Nanobody substitutions against a PEP-utilising enzyme mobile domain

The starting design is a nanobody that lays its CDR3 along a strand of the target, a PEP-utilising enzyme mobile domain-containing protein from a Dehalococcoidia bacterium. All structures and binding outcomes here are computed, with no experiment behind them.

Target sequence: MGQVAEPTEPKLEGDVASDKVLQGIGASRGVATGRARVILDLSEAANFHQGEILVCMMTVPPWTILFPKAEAVVTDTGSVLSNASIASREYGIPCVAATRNGTSLIKDDMLITVDGIEGTVTIED

Starting nanobody: QVQLVESGGGLVQPGGSLRLSCAASGFTISSYNMGWFRQDPGKEREFVAALIGSTDITAYADSVKGRFTISRDNAKNTLYLQMNNPKPEDTAVYYCARGTGYGRVQVEEKYEYWGQGTQVTVSS

Predicted structure:
Amino acid sequence: MGQVAEPTEPKLEGDVASDKVLQGIGASRGVATGRARVILDLSEAANFHQGEILVCMMTVPPWTILFPKAEAVVTDTGSVLSNASIASREYGIPCVAATRNGTSLIKDDMLITVDGIEGTVTIED
Amino acid sequence: QVQLVESGGGLVQPGGSLRLSCAASGFTISSYNMGWFRQDPGKEREFVAALIGSTDITAYADSVKGRFTISRDNAKNTLYLQMNNPKPEDTAVYYCARGTGYGRVQVEEKYEYWGQGTQVTVSS
């Protein structure tokens, strides 16, 4: 049996792809925990604050103005070569891409953990 | 007063095992992101492993993944690092650290409190 960290708290009930855990592609390695901010259009950029986790449908180059403030990035679409994925690696922040429904399942101010290695986003509250 | 005290370091043979402990006092470890870092003389401190306080999520540096396991015992308020199949490159002083509960767990600057360190030497 491979050695996995021994948790001192129970695992989430149900399967890995439940409504508490979103599966995507690990696009930028790292793990971060923080409050989610859903930004659906760049006109909402002023709502995104330092230290939050950016949750959006996709990014294009103008969106990189948000990345210095982000602890992690979660996108609905994209690949390891998408703008969000490349920019996240350049800024050294974790990124999970291609969650499909991250912007609909994750709400503003939810506490989430983004695992850019395993490609998961865990909703903690 | 927050304190972190590492123990369990020492000399180990390649392919053996060693378990490091970090006794925490002044706070509840399950409420914070906890990490292990290491530093070889003349090098920058590097990330080894982290455990997210409110979840079972762990993170590992690529160099130790599959060989080292981070865990905790909430009843003893103690964090562990199980080091299996250590290599000479794992020789370093190992530090236990406490984060703020938020942020990137592999970033040294996100950790506020540090233990004194415990030396691990893997014979070559």
């Amino acid at each position: 049996m491979g050695q996995v960290a021994e948790p001192t708290e129970p695992k989430l009930e149900g399967d890995v792809a439940s409504d508490k855990v979103l599966q995507g592609i690990g696009a930028s390695r790292g793990v971060a925990t923080g409050r989610a901010r859903v930004i659906l259009d760049l006109s909402e950029a002023a709502n995104f604050h330092q230290g939050e986790i950016l949750v959006c449908m996709m990014t294009v180059p103008p969106w990189t103005i948000l990345f210095p403030k982000a602890e992690a990035v979660v996108t609905d679409t994209g690949s390891v070569l998408s703008n969000a994925s490349i920019a996240s690696r350049e800024y050294g922040i974790p990124c999970v891409a291609a969650t499909r429904n991250g912007t609909s399942l994750i709400k503003d101010d939810m506490l989430i953990t983004v695992d850019g290695i395993e490609g998961t986003v865990t909703i903690e509250d | 007063q927050v304190q972190l005290v590492e123990s369990g370091g020492g000399l180990v043979q390649p392919g053996g095992s060693l378990r490091l402990s970090c006794a925490a006092s002044g706070f509840t470890i399950s409420s914070y992101n906890m990490g292990w870092f290491r530093q070889d003389p003349g090098k920058e401190r590097e990330f080894v492993a982290a455990l997210i306080g409110s979840t079972d999520i762990t993170a590992y540096a690529d160099s130790v993944k599959g060989r080292f396991t981070i865990s905790r015992d909430n009843a003893k308020n103690t964090l562990y690092l199980q080091m299996n199949n250590p290599k000479p490159e794992d020789t370093a002083v190992y530090y236990c650290a406490r984060g703020t509960g938020y942020g990137r767990v592999q970033v040294e600057e996100k950790y506020e409190y540090w233990g004194q360190g415990t030396q691990v030497t893997v014979s070559s």

Numbering is sequential along each chain, not by an antibody scheme. Binder G103 and V105 pair backbone to backbone with target T33 and V31, while binder R104 and K110 form salt bridges with target E71. CDR2 rests on target V31, T113, T122 and E124, and the framework reaches target R29 and E118. Each variant is made from the best design so far, the incumbent, and compared with it.

Binder T55 in CDR2 lies against target E124, so what does T55N do? Computed binding goes up, and the variant becomes the incumbent. Asparagine keeps that contact and adds hydrogen bonds to target T113 and E124, probably because its amide reaches farther than the threonine hydroxyl.

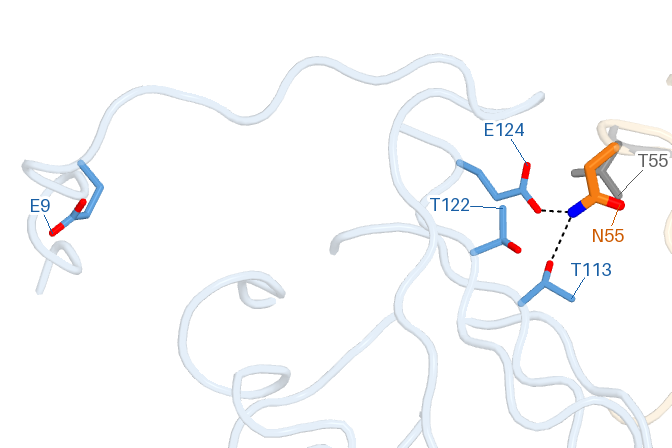
T55N near target E9, T113, T122 and E124, with the old side chain gray, the new one orange and target residues blue. Here and below, any dashes link polar atoms that lie close in one sampled model; the text follows the consensus of the predictions, so the two can differ.

What follows from I52V, which shortens a CDR2 side chain resting on target V31? The substitution raises computed binding and is carried forward. Valine only grazes target V31, T33 and T113, so tighter packing is not the explanation. A smaller side chain may let the neighbouring loops settle more easily.

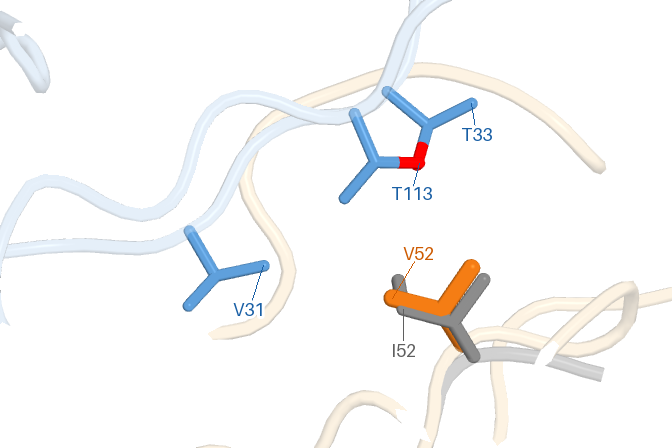
I52V with target V31, T33 and T113.

Binder Q106 in CDR3 touches target G30 and hydrogen-bonds to the backbone of target V31. How does Q106E fare? Computed binding goes down, so glutamine stays. Glutamate has a similar shape and makes the same contacts, which leaves the decline unexplained.

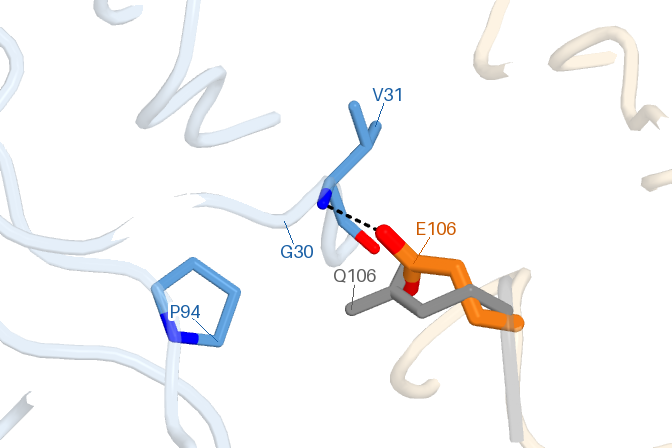
Q106E with target G30, V31 and P94.

Does G99A matter, given that this CDR3 glycine has no lasting contact with the target? Computed binding drops sharply, and the variant has no reliable docked position. No direct contact accounts for this. The added methyl group may alter the shape of CDR3 in this particular sequence.

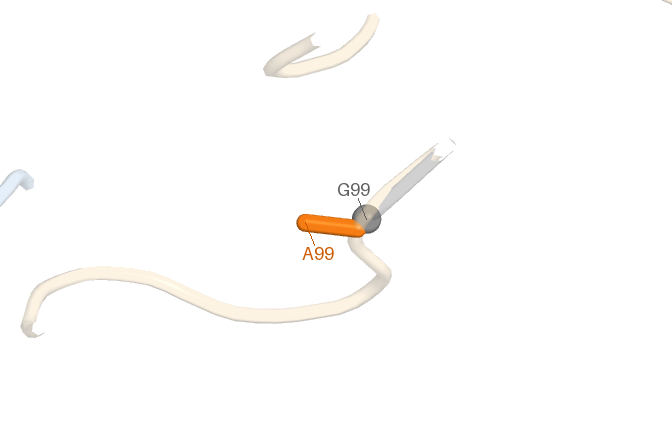
G99A overlaid on the incumbent's pose, with no target residue close enough to draw.

In CDR3, Y102 touches target L111, R104 bonds to target E71 and lies on I93 and P94, and Q106 meets target G30 and V31. What do Y102E, R104I and Q106H do together? They send computed binding far down, leaving the pose uncertain. Isoleucine cannot form arginine's salt bridge, a plausible cost, but the three effects cannot be separated.

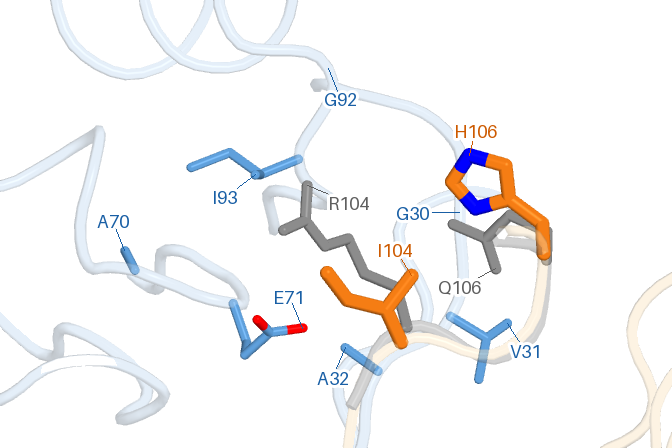
R104I and Q106H overlaid on the incumbent's pose, near target G30, V31, E71, G92 and I93.

What about S54T, G103S and K110F, where the binder's serine hydrogen-bonds to target E124, its glycine pairs with target T33 and its lysine pairs with target E71? Computed binding falls steeply, and no convincing complex emerges. Phenylalanine removes a charge pair and serine may crowd the paired backbones, though neither is tested alone.

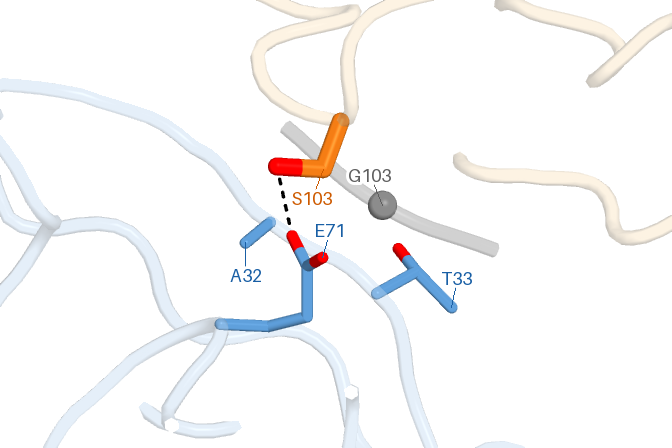
G103S with target A32, T33 and E71.

In the incumbent, binder D56 and G99 have no lasting target contact, and Q106 meets target G30 and V31. What happens with D56G, G99A and Q106E combined? Computed binding rises a long way, and all three substitutions are carried forward. Positions 56 and 99 still make no regular contact, and E106 keeps the contacts of glutamine. The gains lie elsewhere: binder N33 in CDR1 hydrogen-bonds to target T33, V52 settles against that same threonine, and Y102 meets target G34.

G99A and Q106E each lowered computed binding alone, so their effects depend on context. Glycine at 56 may let CDR2 relax into a better fit, but D56G is never tested by itself, and the credit belongs to the combination.

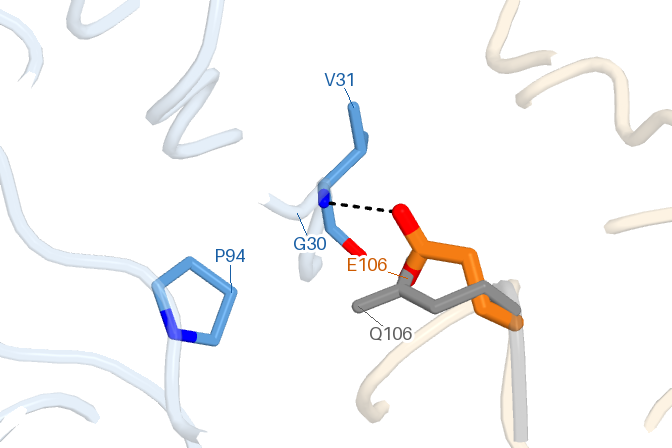
Q106E beside target G30, V31 and P94.

Binder V52 now sits against target T33, so how does V52Q compare? Computed binding is much lower, and the nanobody cannot be placed with confidence. A longer, polar side chain probably fits poorly in a space where valine already did better than isoleucine.

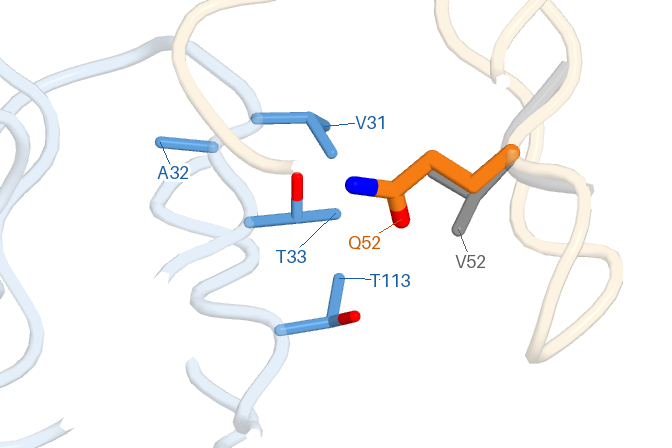
V52Q overlaid on the incumbent's pose, with target V31, A32, T33 and T113.

What comes of I57L, at a CDR2 residue lying across target V31 and T113? Down goes computed binding, and isoleucine is retained. Leucine still touches T113 but loses V31. The two side chains are the same size, so isoleucine's branch close to the backbone probably lets it cover both.

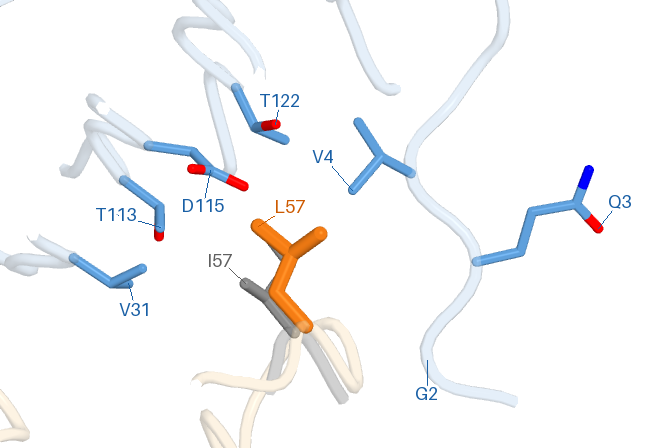
I57L among target residues including V31, T113, D115 and T122.

Binder V52 touches target T33, R104 engages target E71, G92, I93 and P94, and K110 also pairs with E71. What is the effect of V52K, R104Y and K110R? There is a large fall in computed binding, with no dependable pose. Arginine preserves the charge at 110, but tyrosine removes it at 104, and lysine puts a long, charged chain at 52. Either of those last two could be responsible.

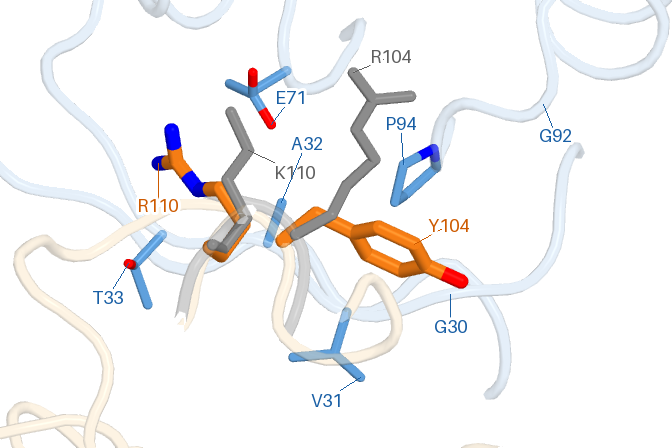
R104Y and K110R overlaid on the incumbent's pose, near target V31, T33, E71, G92 and P94.

How does V52E act at the binder's contact with target T33? Computed binding goes far down, and the docking becomes uncertain. Since neutral glutamine does much the same, length and polarity seem a likelier cause than negative charge alone.

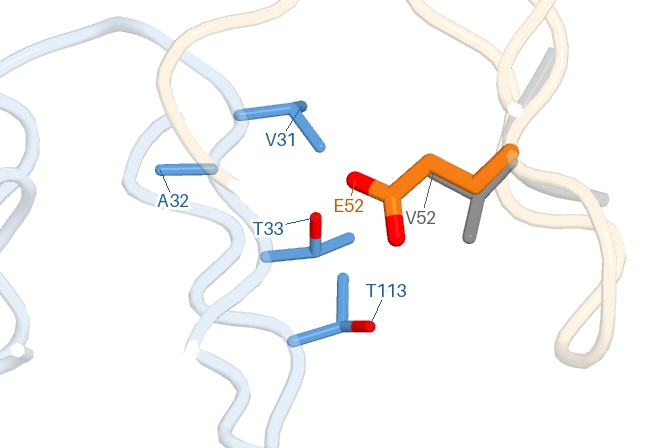
V52E overlaid on the incumbent's pose, with target V31, A32, T33 and T113.

Binder N55 hydrogen-bonds to target T113 and E124, so what does N55Y bring? It brings a steep decline in computed binding. The nanobody shifts, with tyrosine lying on target V16, T122 and E124 and pairing its backbone with target G14. Binder V52 trades target T33 for V31, S54 gains a backbone hydrogen bond to target E124, and E106 loses target G30 and V31. The ring apparently finds new contacts at the expense of the established fit.

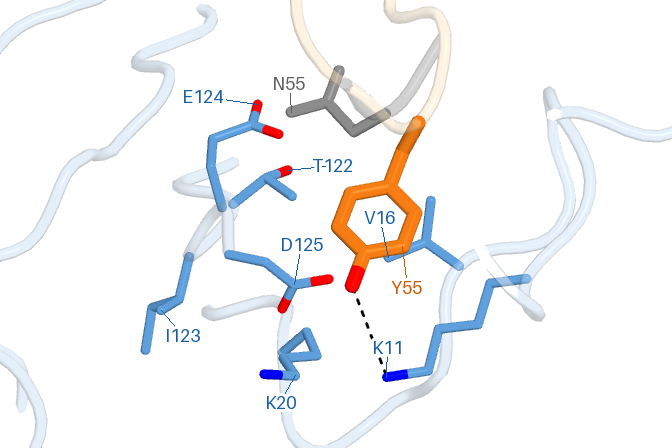
N55Y with the earlier binder overlaid on the new pose, near target K11, V16, T122 and E124.

Binder S54 brushes target E124, A59 rests on target V31, and Y102 touches target G34 and L111 while hydrogen-bonding to R35. Where do S54A, A59E and Y102F lead? Computed binding ends up far lower, without a trustworthy pose. Glutamate puts charge beside a nonpolar valine, and the other substitutions each remove a hydroxyl, but their shares in the loss are unknown.

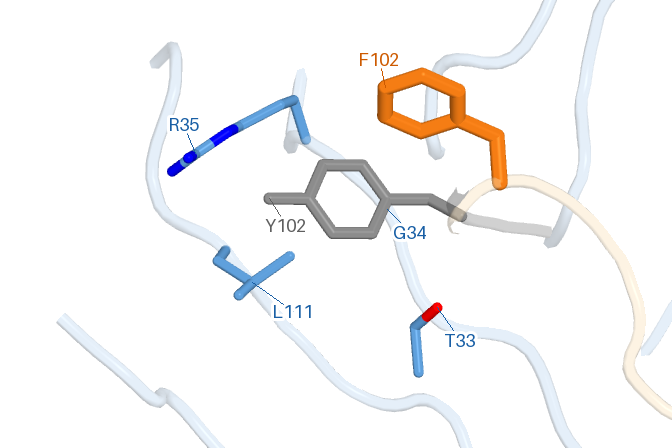
Y102F overlaid on the incumbent's pose, with target T33, G34, R35 and L111.

What does G103D do where the binder's backbone hydrogen-bonds to target T33? This substitution alone takes computed binding sharply down and leaves the placement unresolved. The close approach probably allows little room for a side chain, and nearby target E71 may also repel aspartate. Crowding would fit the earlier variant containing G103S too.

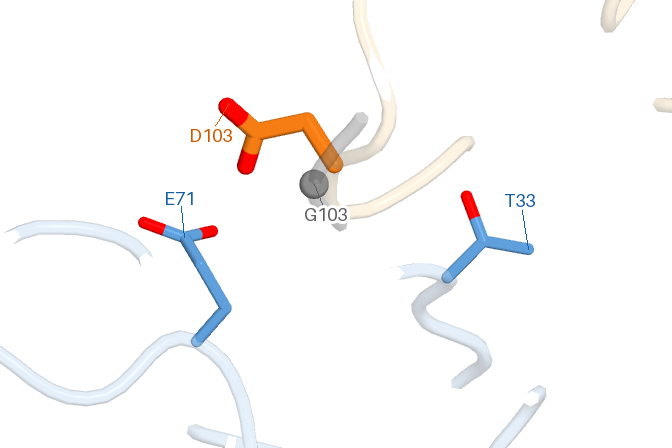
G103D with target T33 and E71.

Binder V105 meets target V31 through both backbone and side chain. What happens with V105G? Computed binding falls a long way, and no clear pose remains. Glycine can still make backbone hydrogen bonds, so the likely costs are the lost nonpolar contact and a floppier CDR3.

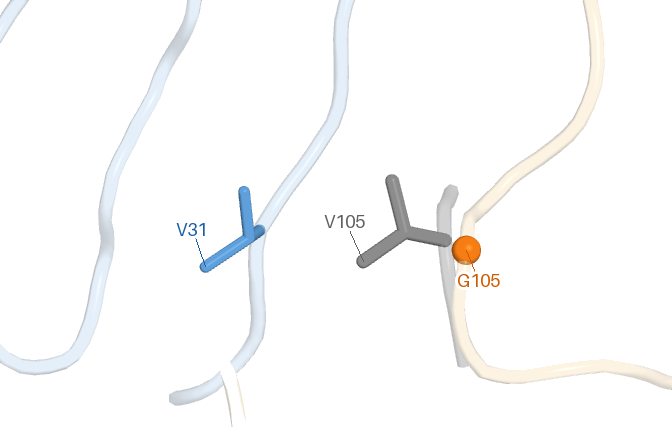
V105G overlaid on the incumbent's pose, with target V31.

And what of T58A, at a CDR2 residue that only skims target V31? Computed binding goes down heavily. Alanine makes no lasting target contact, binder V52 loses target T33, and N55 loses its hydrogen bond to target T113 and its packing against E124. Threonine therefore seems to hold CDR2 in shape for its neighbours.

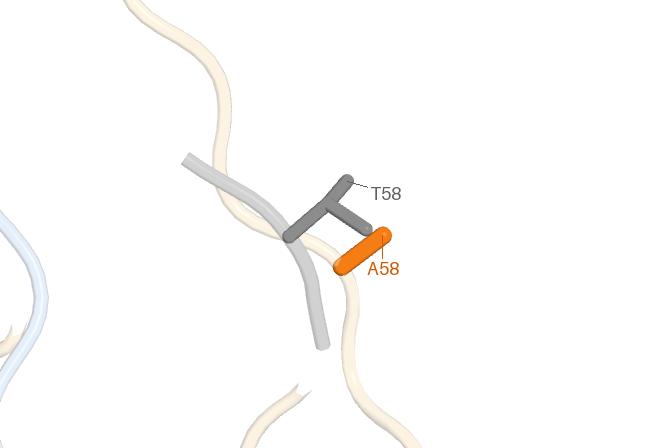
T58A, with no target residue close enough to draw.

Binder N55 bonds to target T113 and E124, while G103 and V105 pair with target T33 and V31. How do N55K, G103P and V105I fare together? The result is a large drop in computed binding and no credible docking. Proline lacks the backbone NH used in strand pairing and restricts the loop, making it a suspect, although the other substitutions may contribute.

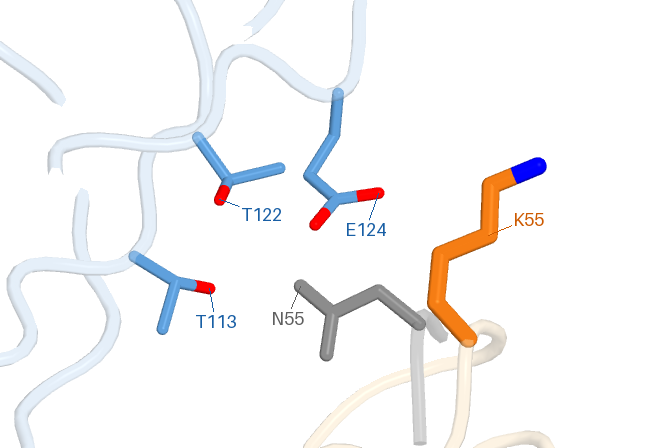
N55K overlaid on the incumbent's pose, with target T113, T122 and E124.

The best design overall carries I52V, T55N, D56G, G99A and Q106E. Its computed binding is far above that of the start, and its interface is predicted with confidence.

Final nanobody: QVQLVESGGGLVQPGGSLRLSCAASGFTISSYNMGWFRQDPGKEREFVAALVGSNGITAYADSVKGRFTISRDNAKNTLYLQMNNPKPEDTAVYYCARATGYGRVEVEEKYEYWGQGTQVTVSS

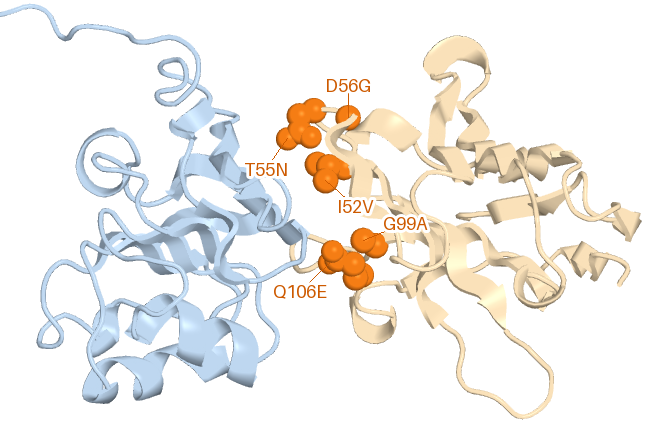
The final complex, with the target pale blue, the binder pale orange and side chains that differ from the start as orange spheres.

For this target, the predictions favor a CDR3 paired with the strand from V31 to T33, with glycine at binder position 103 and nonpolar valine at 105. The best design also keeps positive R104 and K110 against target E71, and aromatic Y102 by target G34, R35 and L111, though these are changed only in combinations. Binder N33 bonds to target T33, and D62 pairs with target R29.

In CDR2, the predictions favor small, nonpolar valine at 52, asparagine at 55 to bond with target T113 and E124, isoleucine at 57 across target V31 and T113, and threonine at 58 as likely support. G56, A99 and E106 are favored as a set. They disfavor long polar side chains at 52, a bulky ring at 55, aspartate at 103, and trimming the side chain at 58 or 105.